# Reading a Binding Site on a DUF1311 Protein, One Substitution at a Time

## The target and its surface

Our target today is a DUF1311 domain-containing protein from the bacterial family Pseudomonadaceae; the chain we work with may be only one domain of it. DUF stands for "domain of unknown function", so the surface itself has to be our guide. Everything you hear about structure or binding is computed from modelled complexes of the two proteins, and nothing here is measured.

The target sequence: MKHTITVLALTLLALPAFADNYATCLLEKMPELQNEPAAYAAAQVCVTKYPDRMNAIVQGSGRSFWSYESGAECALEKSASTQSRTAAYQIRVACNRLYDKPRDLIDEFMPVSVEQSER

The binder is a small helical protein of 73 residues, and this is where it begins: SERIRRAARAALAALDAGDDQGEFEAFEELVSALKEDPENPERNRRFIMLLYGVAGNEDQFRKLLRPILAANQ

Let us walk across the site. On the target, Tyr22, Tyr40 and Tyr89 offer aromatic rings, with Arg53, Arg85, Arg92 and Arg97 supplying positive charge nearby. Further along, Leu105, Ile106, Phe109 and Met110 form a greasy stretch, edged by the acidic Asp104 and Asp107.

In the starting model, the binder's helix 2 lies near the tyrosines and arginines. Its Asp20 pairs with target Arg53, and its Glu28 with target Arg85. Helices 3 and 4 reach toward target Asn96 and Ile106. From here on, each mutant carries one substitution and is compared with the incumbent, the best design so far.

## Helix 3, helix 2 and the loop beside Tyr89

We begin on the binder's helix 3 with Phe47Met. In the starting model, Phe47 has no lasting contact with the target. Effect on affinity of Phe47Met: predicted beneficial, so this mutant becomes the incumbent. Met47 now rests against target Met110, and binder Leu50 reaches the same residue. The whole pose shifts as well, so the local contact is only part of the story. A plausible reading is that a flexible, nonpolar side chain suits this greasy patch.

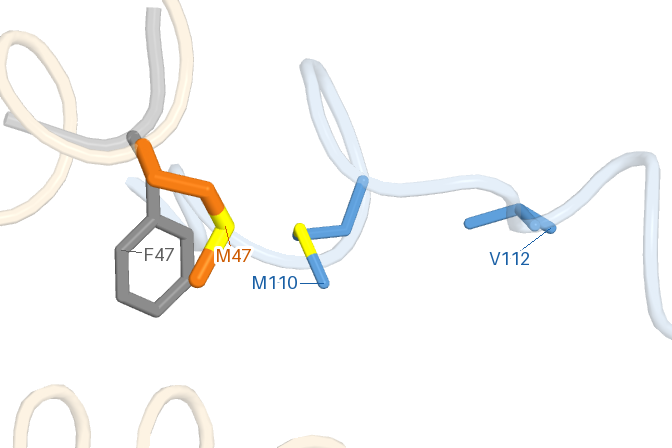
Close-up of Phe47Met, with the old side chain in gray, the new one in orange, and target residues Met110 and Val112 in blue. In every panel, a dashed line is a polar contact in that particular model; the text counts only contacts that most of the models share.

Next, helix 2 and Phe27Val. Phe27 lies against the ring of target Tyr89. Following Phe27Val, the target is predicted to be bound better than by the incumbent, and the substitution is carried forward. Val27 still touches Tyr89, and now the binder's Tyr52 and Ala55 touch it too, while Asp20 gains a hydrogen bond to target Tyr22. Perhaps the smaller side chain leaves neighbours more room around that ring.

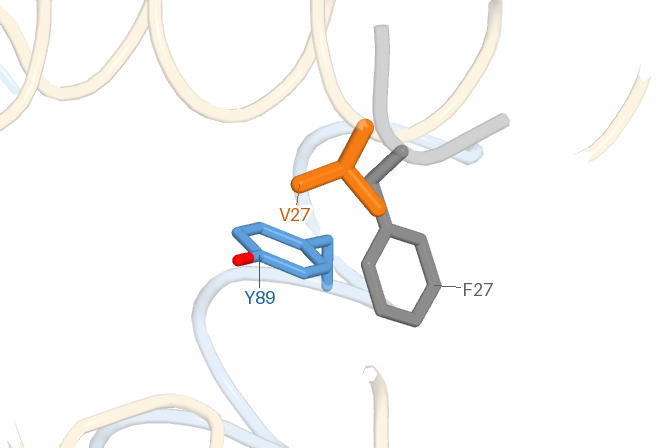
Close-up of Phe27Val beside target Tyr89.

In the loop after helix 3 we have Ala55Met. Ala55 sits against target Tyr89 and Val93, and its backbone hydrogen-bonds to target Asn96. Benchmarked against the incumbent, the Ala55Met mutant is predicted to rank lower for binding, so Ala55 stays. Met55 keeps all of those contacts and adds target Arg92. Around it, however, Tyr52 comes away from Tyr89, and the backbone of Gly53 loses its bond to Asn96. The likely cost is bulk: the longer side chain seems to disturb a snug stretch.

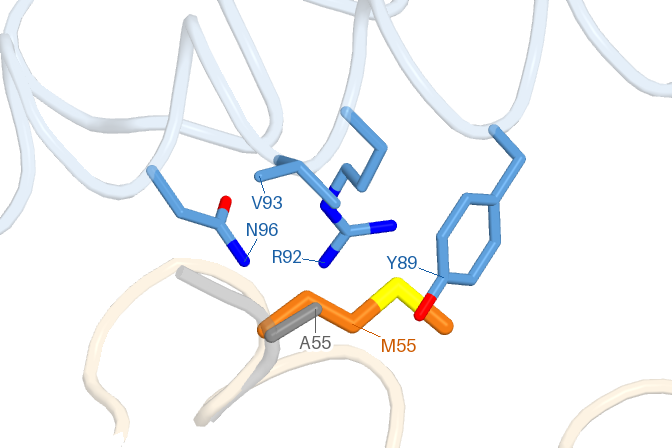
Close-up of Ala55Met with target residues Tyr89, Arg92, Val93 and Asn96.

## The edges of the footprint and the charged residues

Now Arg43Glu, on helix 3. Arg43 leans on target Val114 and hydrogen-bonds to target Ser117. Effect on affinity of Arg43Glu: none expected, and the incumbent is unchanged. Glu43 makes no lasting contact at all. Losing both interactions at so little predicted cost suggests that they contribute little to binding.

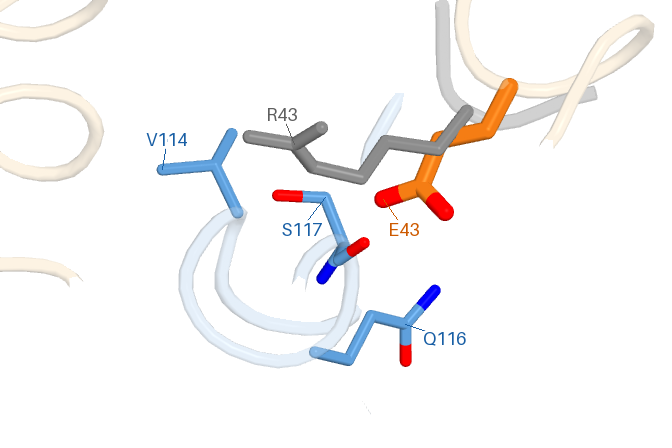
Close-up of Arg43Glu with target residues Val114, Gln116 and Ser117.

Asn40Gly lies in a binder loop, where Asn40 has no steady partner on the target. Following Asn40Gly, the target is predicted to be bound about as well as by the incumbent, which we keep. Gly40 has no partner either. Binder Pro67 picks up a contact with target Val114, but that brings no visible benefit. The simplest inference is that position 40 lies outside the working interface.

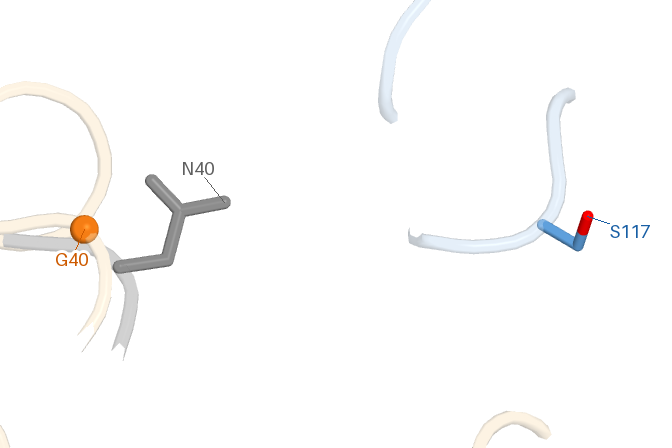
Close-up of Asn40Gly with target residue Ser117.

Another loop residue, another substitution: Asn57Tyr. Asn57 only grazes target Gln59 and Arg97. Benchmarked against the incumbent, the Asn57Tyr mutant is predicted to rank far lower for binding, and it is set aside. The model no longer settles on a dependable arrangement of the two proteins, so there are no new contacts to interpret. A large aromatic ring may simply not fit where the small asparagine does.

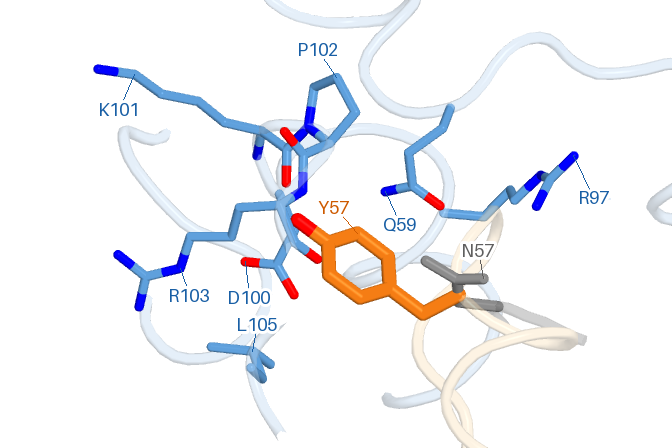
Close-up of Asn57Tyr, the mutant laid onto the earlier design's pose, with target residues Gln59, Arg97, Asp100, Lys101, Pro102, Arg103 and Leu105.

Back on helix 2 comes Glu28Arg. Glu28 forms a salt bridge with target Arg85. Effect on affinity of Glu28Arg: predicted detrimental, so Glu28 remains. Arg28 now places positive charge close to the positive charge of Arg85. Binder Met49 gains a contact with target Phe109, but that does not rescue the prediction. Here the likely reason is plain electrostatics: an attraction has become a repulsion.

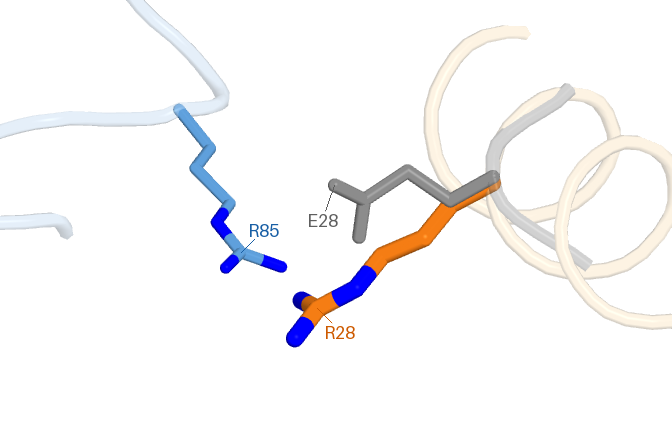
Close-up of Glu28Arg with target residue Arg85.

On helix 4, consider Gln60Lys. The side chain of Gln60 hydrogen-bonds to target Asp104 and to the backbone of target Leu105 and Ile106. Following Gln60Lys, the target is predicted to be bound worse than by the incumbent, and Gln60 is retained. Lys60 forms salt bridges with Asp104 and Asp107, which sounds attractive on paper. Yet the bonds to the target backbone are gone, and Met47 loses its hold on Met110. It seems that added charge does not make up for that lost network.

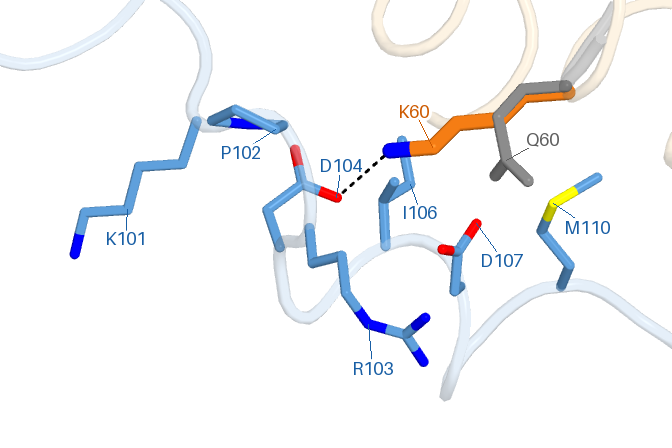
Close-up of Gln60Lys with target residues Lys101, Pro102, Arg103, Asp104, Ile106, Asp107 and Met110.

## Helix 4, then helix 2 and the loop once more

Further along helix 4 is Pro67Met. In the incumbent, Pro67 has no lasting contact with the target. Benchmarked against the incumbent, the Pro67Met mutant is predicted to rank higher for binding, and it takes over as the incumbent. Met67 rests on target Ile106, and Met49 now meets target Phe109. A longer nonpolar side chain probably reaches greasy surface that proline leaves unused.

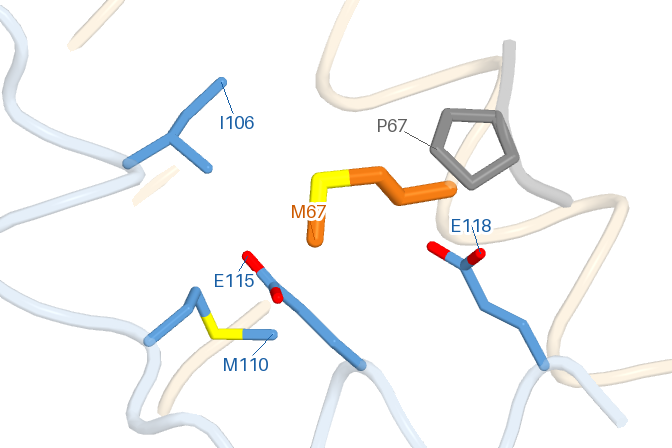
Close-up of Pro67Met with target residues Ile106, Met110, Glu115 and Glu118.

We return to position 27 with Val27Phe, which restores the original residue in the new background. Val27 lies against target Tyr89. Effect on affinity of Val27Phe: predicted detrimental, so valine stays. Phe27 touches Tyr89 too, but Glu23 no longer rests on that ring, Met49 leaves Phe109, and Leu50 leaves Ile106. Read with the earlier exchange here, this again suggests that the smaller side chain suits its neighbours better.

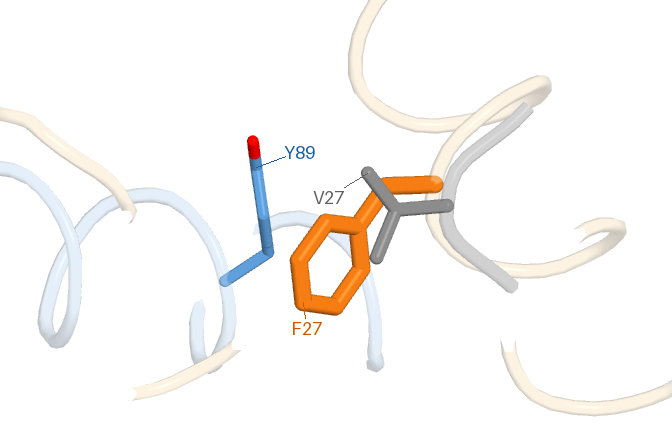
Close-up of Val27Phe beside target Tyr89.

Asn57Tyr also comes round again, now alongside Met67. Asn57 still does no more than brush target Gln59 and Arg97. Following Asn57Tyr, the target is predicted to be bound far worse than by the incumbent, and asparagine is kept. Once more, the model offers no trustworthy placement. The change of background makes no difference, which fits the idea that tyrosine is too bulky for this spot.

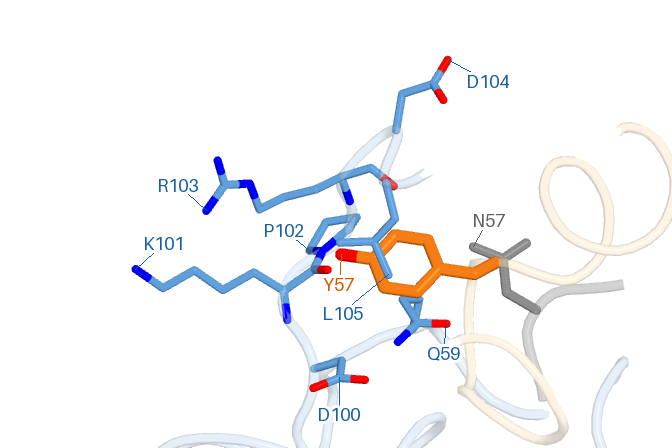
Close-up of Asn57Tyr, the mutant laid onto the earlier design's pose, with target residues Gln59, Asp100, Lys101, Pro102, Arg103, Asp104 and Leu105.

On helix 2, Glu23Asp is a subtle one: same charge, slightly shorter side chain. Glu23 hydrogen-bonds to target Tyr89 and lies against it. Benchmarked against the incumbent, the Glu23Asp mutant is predicted to rank lower for binding, so Glu23 holds its place. Asp23 has no steady contact with the target. The probable explanation is reach: the charge survives, but the side chain is too short to keep its partner.

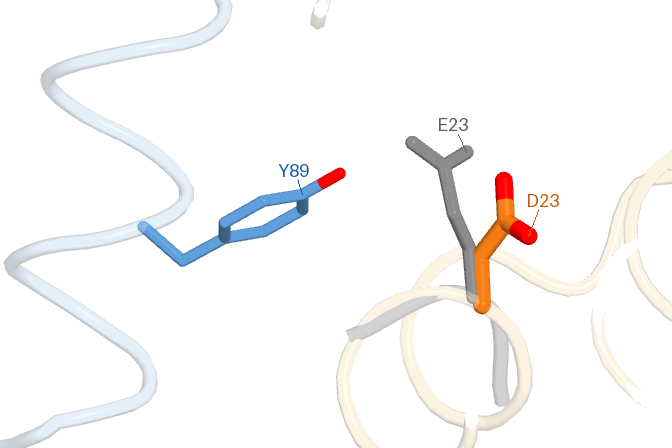
Close-up of Glu23Asp with target residue Tyr89.

## Acidic edge, greasy stretch and aromatic corner

Lys63Ile takes us to helix 4. Lys63 bridges to target Asp104 and Asp107 while also resting on target Ile106. Effect on affinity of Lys63Ile: predicted detrimental, and lysine stays. Ile63 keeps the contact with Ile106 but cannot form either salt bridge. Leu50 and Met67 also lose their contacts with Ile106. The missing positive charge beside two acids is the likeliest reason.

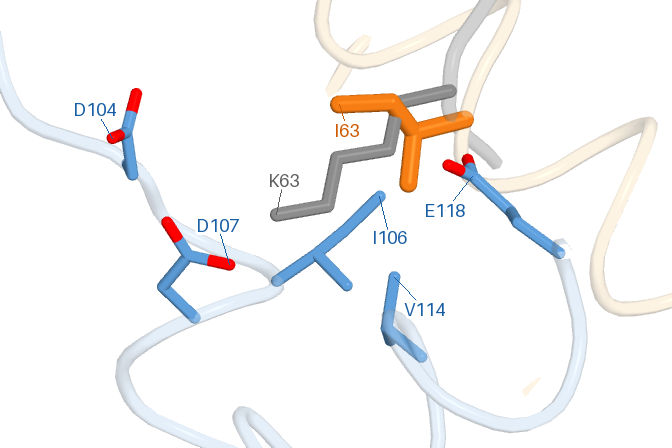
Close-up of Lys63Ile with target residues Asp104, Ile106, Asp107, Val114 and Glu118.

Over on helix 2, take Phe24Ile. Phe24 covers target Arg85, Thr86 and Tyr89. Following Phe24Ile, the target is predicted to be bound worse than by the incumbent, so phenylalanine remains. Ile24 holds on to Thr86 and Tyr89 and adds Gln90, but gives up Arg85. The number of neighbours is unchanged, so the flat aromatic ring itself may be what counts.

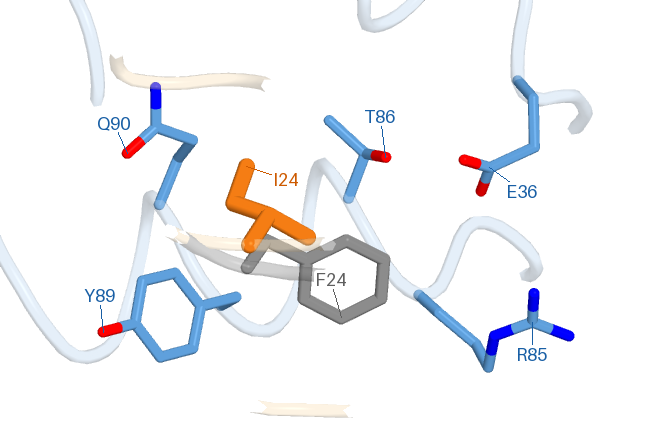
Close-up of Phe24Ile with target residues Glu36, Arg85, Thr86, Tyr89 and Gln90.

Phe61Arg, on helix 4, concerns a residue that makes only glancing contact with target Tyr89. Benchmarked against the incumbent, the Phe61Arg mutant is predicted to rank far lower for binding, and it is dropped. Arg61 grazes Tyr89 just as lightly, so its own contacts do not explain the size of the drop. What does change is helix 2, where Glu23 and Val27 both lose Tyr89. Possibly a charged side chain here upsets the binder's own packing.

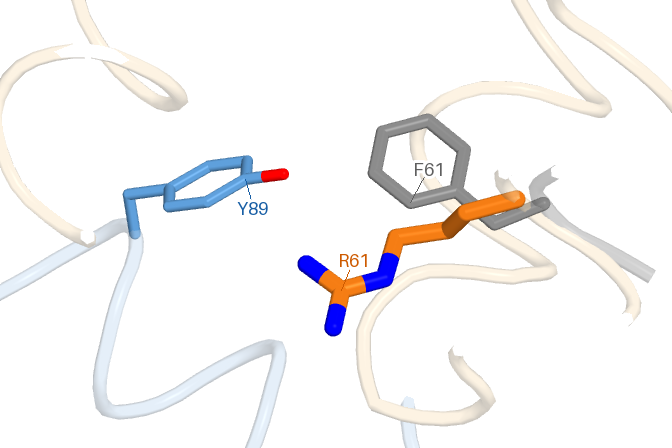
Close-up of Phe61Arg with target residue Tyr89.

In the middle of helix 3 is Leu50Arg. Leu50 nestles among target Leu105, Ile106, Phe109 and Met110. Effect on affinity of Leu50Arg: predicted detrimental, so Leu50 stays. Arg50 gains a salt bridge with target Glu108 and still touches Phe109, but leaves the other three. One new charge pair apparently does not repay the loss of so much nonpolar contact.

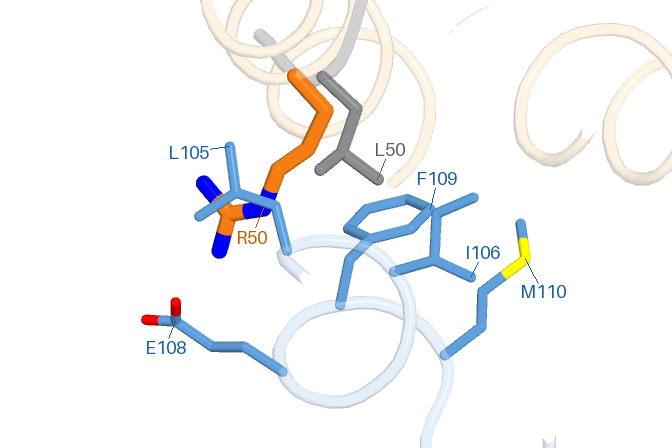
Close-up of Leu50Arg with target residues Leu105, Ile106, Glu108, Phe109 and Met110.

Glu58Gln sits at the start of helix 4, where Glu58 makes slight contact with target Asn55. Following Glu58Gln, the target is predicted to be bound about as well as by the incumbent, which we keep. Gln58 lightly touches Asn55 and Arg97. Met49 drops its contact with Phe109, with no clear penalty. Removing the negative charge seems to matter little here.

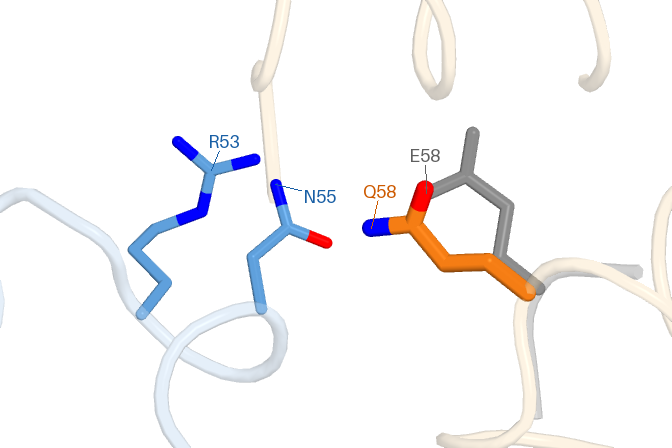
Close-up of Glu58Gln with target residues Arg53 and Asn55.

And position 24 again, this time with Phe24Pro. Phe24 is still spread over target Arg85, Thr86 and Tyr89. Benchmarked against the incumbent, the Phe24Pro mutant is predicted to rank far lower for binding, and phenylalanine stays. Pro24 keeps Thr86 and Tyr89 but loses Arg85, and Glu25 gains a hydrogen bond to target Tyr40. The aromatic ring is gone, as it is with isoleucine, and proline is also a poor fit within a helix, which may account for the larger drop.

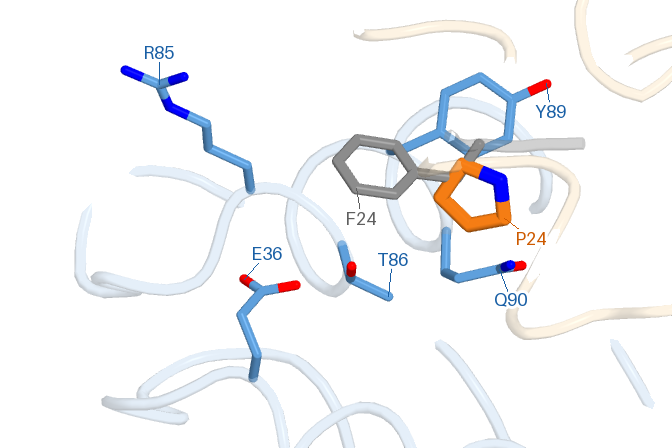
Close-up of Phe24Pro with target residues Glu36, Arg85, Thr86, Tyr89 and Gln90.

## The design we end with

The best design overall is the starting binder with Phe47Met, Phe27Val and Pro67Met. It is predicted to bind far better than the start, and its modelled interface is a confident one.

The final sequence: SERIRRAARAALAALDAGDDQGEFEAVEELVSALKEDPENPERNRRMIMLLYGVAGNEDQFRKLLRMILAANQ

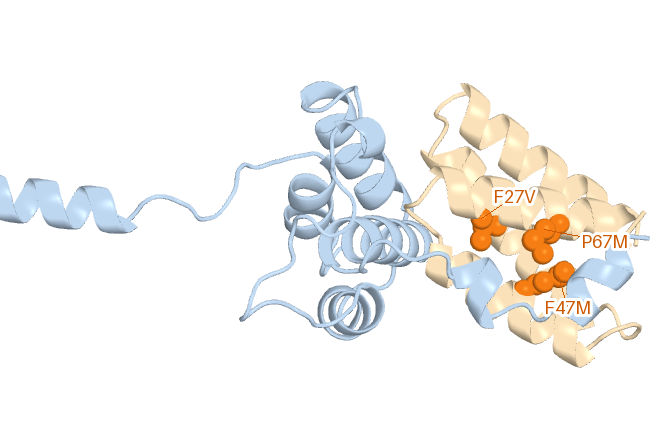
The whole final complex, with the target in pale blue, the binder in pale orange, and the side chains that differ from the start as orange spheres.

## What this target wants from a binder

Around target Tyr89, the predictions favor a careful mixture. Position 24 wants phenylalanine; isoleucine and proline both fare worse. Position 27 does better with valine than with phenylalanine, in both backgrounds tried. Glutamate at 23 has the reach that aspartate lacks, and alanine at 55 is preferred to methionine.

For the charges, match the sign and keep the useful contacts. Glutamate at 28 faces target Arg85, and lysine at 63 faces Asp104 and Asp107. But charge is no cure-all: glutamine at 60 is favored over lysine, and leucine at 50 over arginine, even though both replacements form new salt bridges.

Along Ile106, Phe109 and Met110, flexible nonpolar side chains do well: methionine at 47 and 67, leucine at 50. The benefit at 47 comes with a shift in pose, so hold that lesson a little loosely.

Avoid tyrosine at 57 and arginine at 61, even though the residues already there hardly meet the target. Positions 40, 43 and 58 tolerate the single replacement tried at each, so they look like places to adjust other properties.

Finally, do not simply tally contacts. The one between Met49 and Phe109 appears in a weaker predicted binder and vanishes from an equal one. What the predictions favor is the right side chain in the right place, with its neighbours left undisturbed.